A minibinder and its variants against a Paenibacillus protein similar to spore coat protein

The starting design was a helical minibinder of 82 residues that laid its first helix across the helices of the target, a Paenibacillus protein annotated as similar to spore coat protein. Every structure and outcome here was computed, and none was measured.

Target sequence: MNNQLATHEVLEIHELMNSKNTCMNKTASMYNLVSCEQLKALMETDIQNSAQAIADYKNILTRIQQ

Starting binder: MSPSLSELMKASNMPSLKILSAAEIAIRVERERGIGAKVSREEVRRWVKEVLDEMAEEYGLSEKLRKEFLEPLTDFVAEALN

Backbone model:
């Protein structure tokens, strides 16, 4: 029913979205430097999941904001 | 009772911080101590804290979020590297 967010919640969502985007980019830049294959697989999955999460955050913000 | 949107987003960011911290620390350990070296939890905690502090400056993470992430990230990274 209620999709309203407080101002601090909107700001916090932007903070988390920005940090996730930066983490995703940094993880991608480090991918070829990591030797552990299990960790590399986790890094690849995290990049894919992060791209989806950022899209979901943007959709949430769009639904609440005009 | 449903968790707030903020709480869900914090939970969503934790896996990424775990992966990034593990990657940075793995690279540092390999560079400084050689491939396959083991590290203590205390060393991992120090490096995780350094990563979180850098992220606060670069990514705008609050002190509250950094404090919430420190111990769970340390546990994850220490287990993954050993």

At one end of that helix, binder L5 and M9 covered a patch formed by target I13, L16, Y57 and I60, while binder S6 and K10 made polar contacts with target E12. In the middle, binder S16 hydrogen-bonded to target K20, D46 and S50. Further along, binder I19, L20, A23 and I27 met a largely nonpolar surface that included target C23, M30, L33, V34, L42 and M43. From the second helix, binder E58 formed a salt bridge with target K26, and binder Y59 rested against target S19 and T22. This design served as the first lead.

The first mutant, L65H, ranked about the same as the start and was not kept. Binder L65, in the third helix, had only grazed target E15 and L16, and histidine found no lasting partner, so there was probably little to lose.

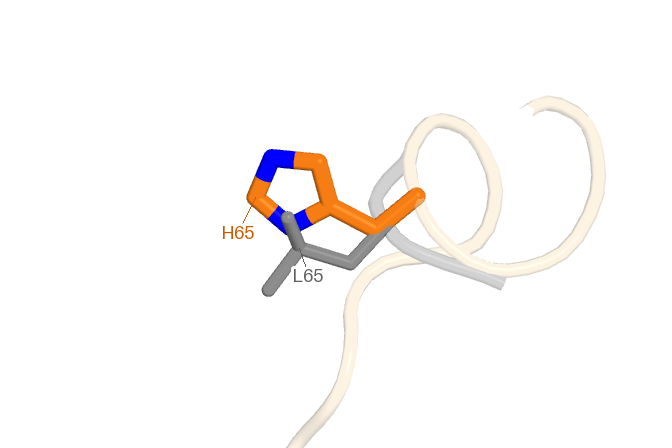
L65H is shown with the old binder laid onto the new pose, the old side chain gray and the new one orange; target residues, blue in close-ups, are too distant to appear. Throughout, dashed lines are the polar contacts of just the one model drawn; the text goes by what most predictions agree on, which may be fewer bonds.

M9I was predicted to be tolerated and left the lead unchanged. Isoleucine covered the same target residues as methionine, I13, L16 and Y57, suggesting that a branched hydrophobic side chain suited this patch as well as a flexible one. Binder S6 lost its hydrogen bond to target E12 at no evident cost.

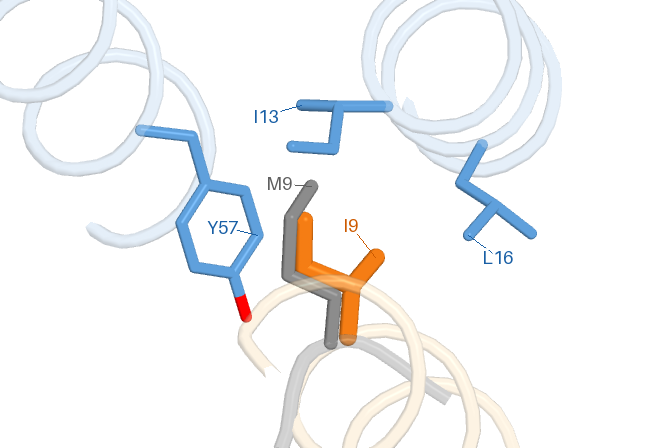
M9I is shown with target I13, L16 and Y57.

With L65Y, the modelled interaction stayed about level, and leucine was retained. Like histidine, tyrosine made no stable contact with the target. Binder S6 and K10 both lost their polar links to target E12, which suggested that those links contributed little.

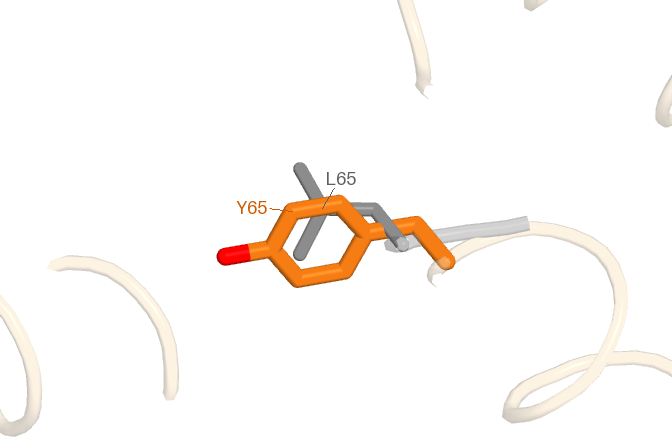
L65Y is shown with the old binder laid onto the new pose and no target residue within range.

I19S ranked worse than the current lead and was dropped. Binder I19 had sat against target L42, M43 and D46, and the mutant could not be placed reliably, so its contacts could not be read. Serine is small and polar, and it probably left uncovered the nonpolar surface that isoleucine had buried.

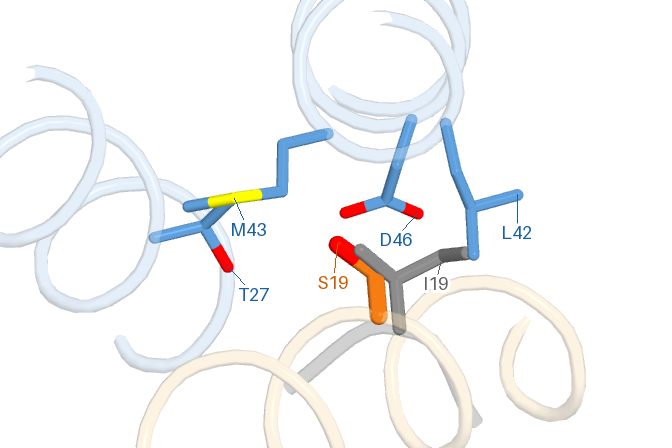
I19S is shown with target T27, L42, M43 and D46.

S4R made no appreciable difference to the ranking and was set aside. Binder S4, in the loop before the first helix, lay just within reach of target E9. Arginine could in principle pair with that glutamate, but no persistent contact formed.

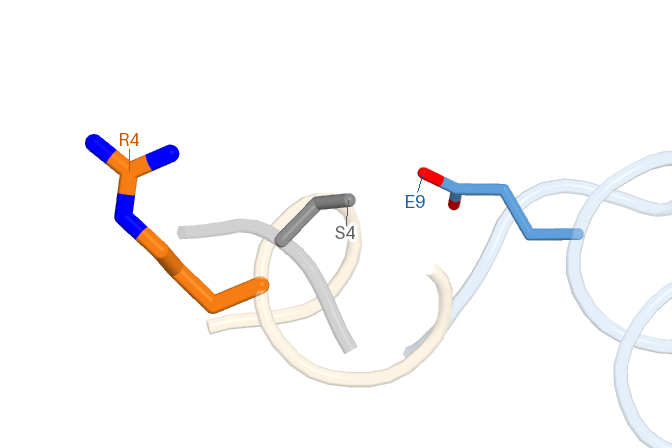
S4R is shown beside target E9.

S6E was predicted to be tolerated, without displacing the lead. Binder S6 had touched and hydrogen-bonded to target E12, whereas glutamate made no lasting contact, as might be expected of like charges. The salt bridge from binder K10 to target E12 also went, as did the contact of binder M9 with target I13, so this end of the interface seemed forgiving.

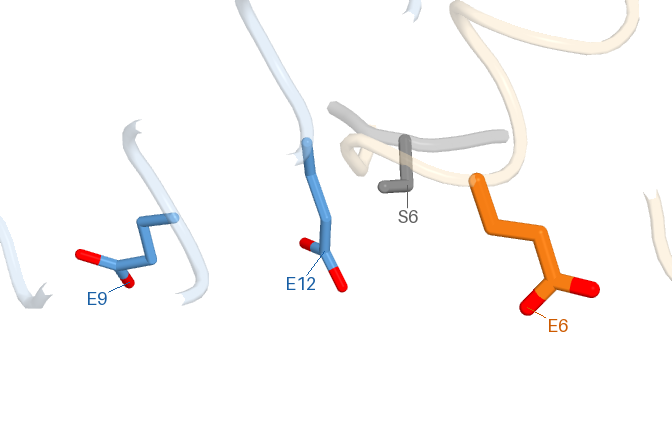
S6E is shown with target E9 and E12.

The L17F mutant ranked level with the current lead and was not carried forward. Phenylalanine turned a glancing contact between the first helix and target C23 into real packing, and binder N13 gained a hydrogen bond to target K20. Binder S6 and K10 meanwhile lost their polar contacts with target E12. These changes may have cancelled, or each may have been minor.

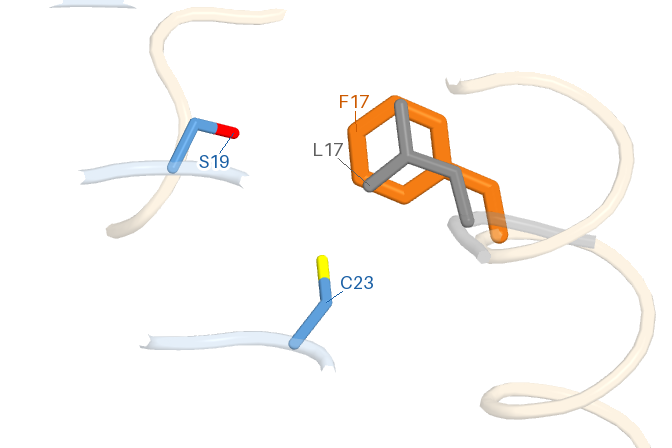
L17F is shown with target S19 and C23.

K10E left the modelled interaction about as strong as before, and lysine stayed. Binder K10 had paired with target E12 and leaned on target L16, and glutamate did neither. That even a charge reversal passed without penalty argued that this salt bridge was dispensable, as solvent-exposed ones often are.

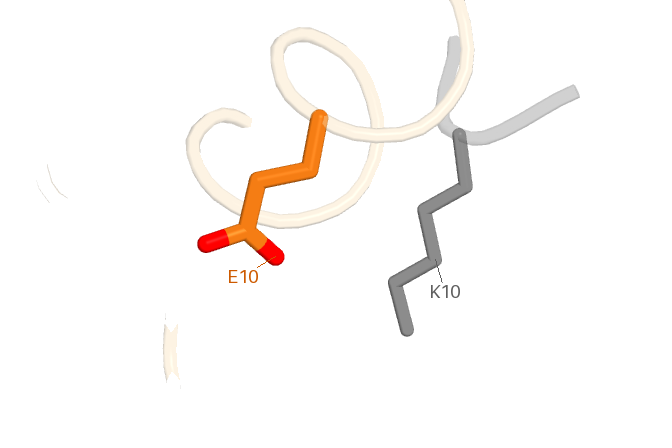
K10E is shown with the old binder laid onto the new pose and no target residue near enough to draw.

V51I ranked better and became the current lead. Neither valine nor isoleucine at this second-helix position kept contact with the target, and the differences lay elsewhere. Binder M55 settled against target S19, binder S62 hydrogen-bonded to target E15, and binder K64 replaced K10 in the salt bridge to target E12, while binder A22 eased away from target L39. The extra methylene may have adjusted the binder's internal packing and so presented the second helix more favorably.

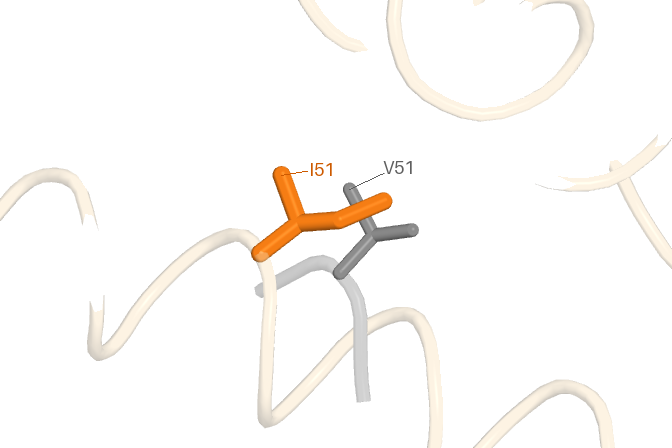
V51I is shown with no target residue close enough to appear.

On that background, A22P was predicted to be severely damaging and was discarded. Binder A22 had only brushed target L39, so its own contact could hardly explain the drop, and the mutant had no dependable pose. Proline lacks the backbone hydrogen that a helix needs, and it probably distorted the stretch carrying binder I19, L20 and A23.

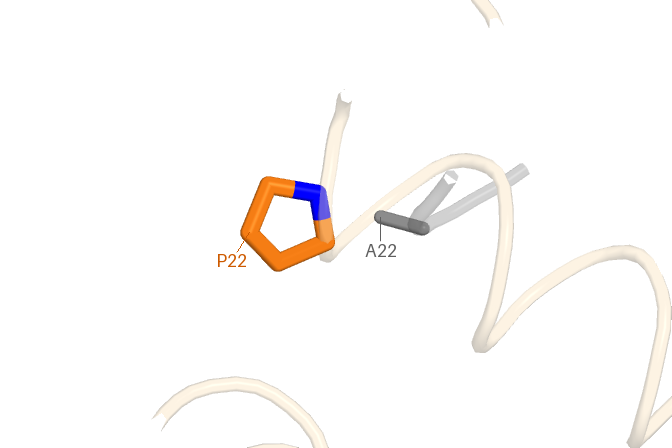
A22P is shown with the variant laid onto the earlier design's pose and no target residue within range.

E30D ranked about the same, so the current lead stood. Binder E30, late in the first helix, was by now only in marginal contact with target S35, a loop residue, and the shorter aspartate hydrogen-bonded to it. Binder K10 regained its salt bridge to target E12 while binder E54 lost one to target K26, with no net benefit.

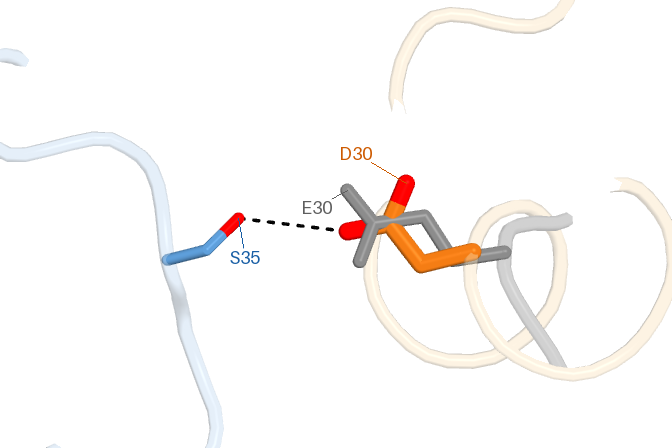
E30D is shown beside target S35.

S62D was predicted to be neutral and was not adopted. Binder S62, in the loop after the second helix, had hydrogen-bonded to target E15, and aspartate, a poor partner for another acid, made no stable contact. Binder A23 gained packing against target M30, while binder L5, K10 and E54 lost contacts with target I13, L16 and K26, respectively. The contacts did not explain why this cost so little.

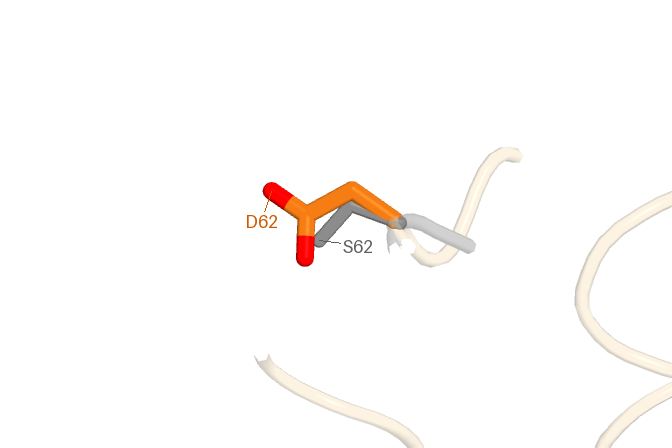
S62D is shown with the old binder laid onto the new pose and no target residue near enough to draw.

S62K also left the ranking about where it was, and serine remained. Lysine lay against target E15 in place of the hydrogen bond but formed no salt bridge with it, and the losses elsewhere included the pairing of binder K64 with target E12. With either charge tolerated, this loop position seemed to have little electrostatic preference.

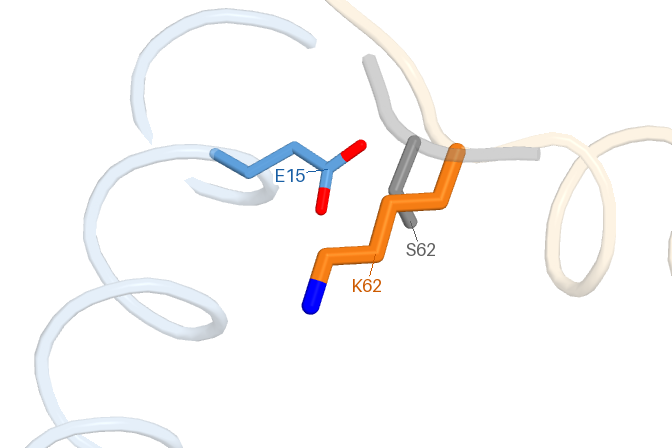
S62K is shown beside target E15.

With N13L, the modelled interaction got stronger, and the mutation joined V51I in the current lead. Binder N13, in the first helix, had hydrogen-bonded to the backbone of target L16 and touched target L16 and K20. Leucine gave up that bond and lay against target S19 and K20. Binder S6 gained packing against target E12, which binder K64 and L65 let go of, and binder S12 lost a hydrogen bond to target Y57. Leucine is cheaper to bury than asparagine and favors a helix more, and either property may have outweighed those losses.

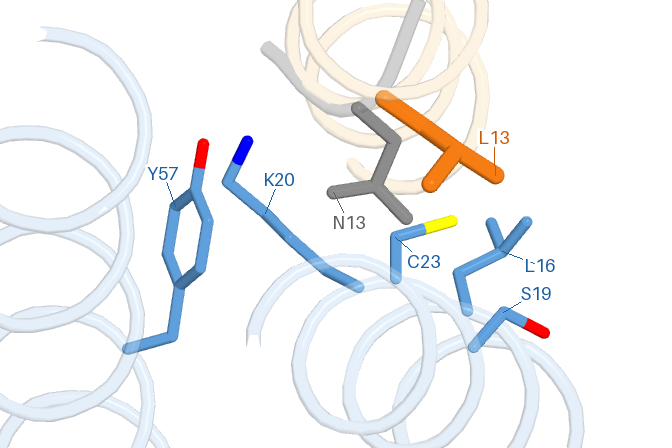
N13L is shown with target L16, S19, K20, C23 and Y57.

Y59S was predicted to be advantageous and was carried forward. In the preceding lead, binder Y59 had rested only on target T22. Serine fitted against target N18, S19 and T22 and hydrogen-bonded to target S19, while binder L65 reached target L16 and binder S6 lost its packing against target E12. Removing the ring probably let the end of the second helix sit more snugly on this polar patch.

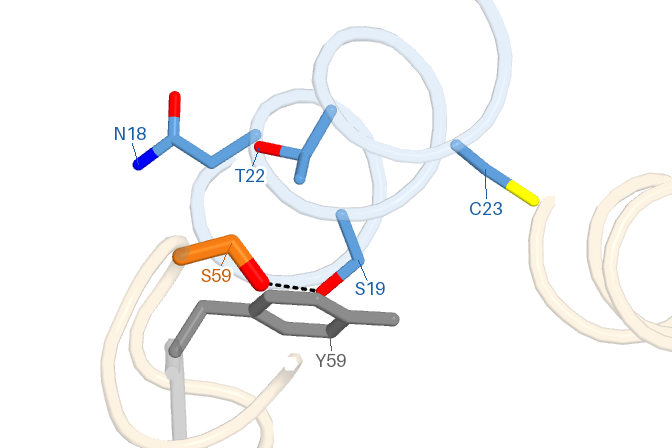
Y59S is shown with target N18, S19, T22 and C23.

L61V ranked worse than the current lead, now V51I+N13L+Y59S, and was rejected. Both leucine and valine at this loop position only skimmed target E15 and S19, so direct contacts did not explain the result. Binder E58 took over from S59 in packing against target T22, a hint that the beta-branched valine may have shifted the adjoining helix end.

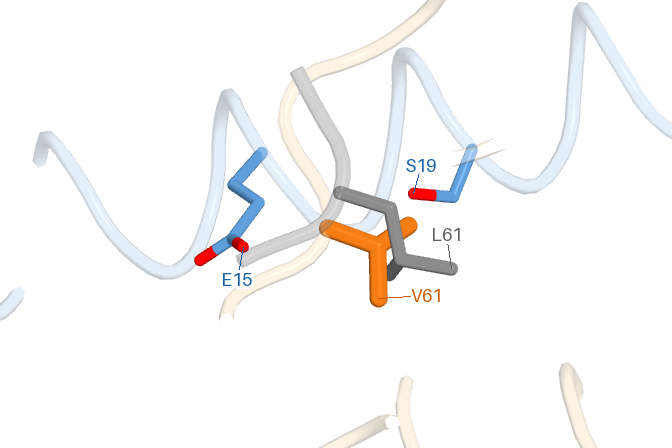
L61V is shown with target E15 and S19.

S59Q weakened the modelled interaction, so serine was kept. Glutamine touched and hydrogen-bonded to target T22 but gave up serine's contacts with target N18 and S19. Both tyrosine and glutamine had thus fared worse than serine while engaging only target T22, which suggested that small size mattered more here than simply offering a hydrogen bond.

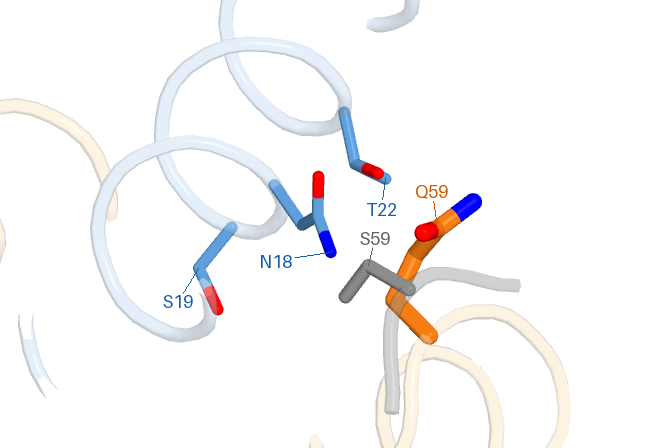
S59Q is shown with target N18, S19 and T22.

M9R was predicted to be tolerated but was not taken up. Binder M9 had been lying against target L16, M17 and Y57, whereas arginine ran along target E12 and L16 and formed a salt bridge with target E15. Neighboring contacts rearranged, with binder L5 leaving target I60 for target E9 and E12. The new charge pair may have compensated for the lost hydrophobic packing.

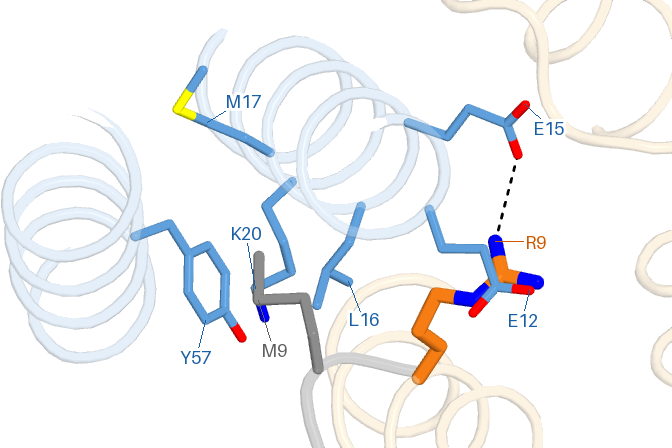
M9R is shown with target E12, E15, L16, M17, K20 and Y57.

P15S ranked better and was added to the lead. Binder P15 had made only fleeting contact with target D46, and serine had no lasting partner. Next door, however, binder S16 gained packing against target K20, and binder A23 reached target M30. Binder L13 lost its contact with target K20, and binder S6 exchanged its hydrogen bond to target E12 for packing. Removing a proline from within the first helix probably let it adopt a more regular shape against the target.

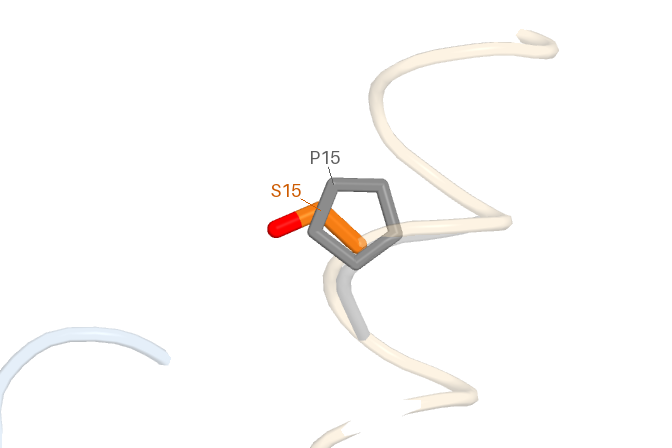
P15S is shown with no target residue close enough to appear.

The best design overall was V51I+N13L+Y59S+P15S, which ranked far better than the start and had a confidently predicted interface.

Final binder: MSPSLSELMKASLMSSLKILSAAEIAIRVERERGIGAKVSREEVRRWVKEILDEMAEESGLSEKLRKEFLEPLTDFVAEALN

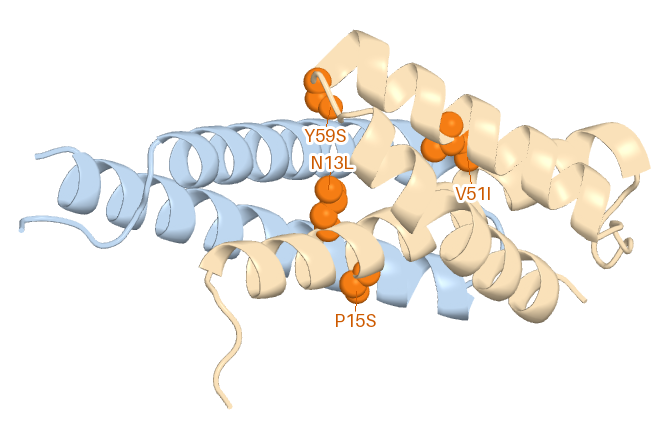
The whole final complex is shown with the target pale blue, the binder pale orange and the side chains that differ from the start as orange spheres.

Taken together, the predictions favored a regular first helix with a hydrophobic face. Binder I19, L20, A23 and I27 covered the surface around target C23, M30, L42 and M43, although only position 19 was tested, where isoleucine outranked serine. Leucine was preferred to asparagine at binder position 13, and the small, polar binder S16, never mutated, supplied hydrogen bonds to target K20, D46 and S50. On the binder's second helix, the predictions favored isoleucine behind the interface at 51 and serine at 59, with M55 lying across the target helix and the acidic E54 and E58 meeting target K26.

Binder positions 4, 6, 9, 10, 17, 30, 62 and 65 accepted the substitutions tried, and changing peripheral charges brought no predicted gain. What the predictions argued against in the binder was proline within the first helix, a small polar residue at 19, a large side chain at 59, and valine in place of the loop leucine at 61.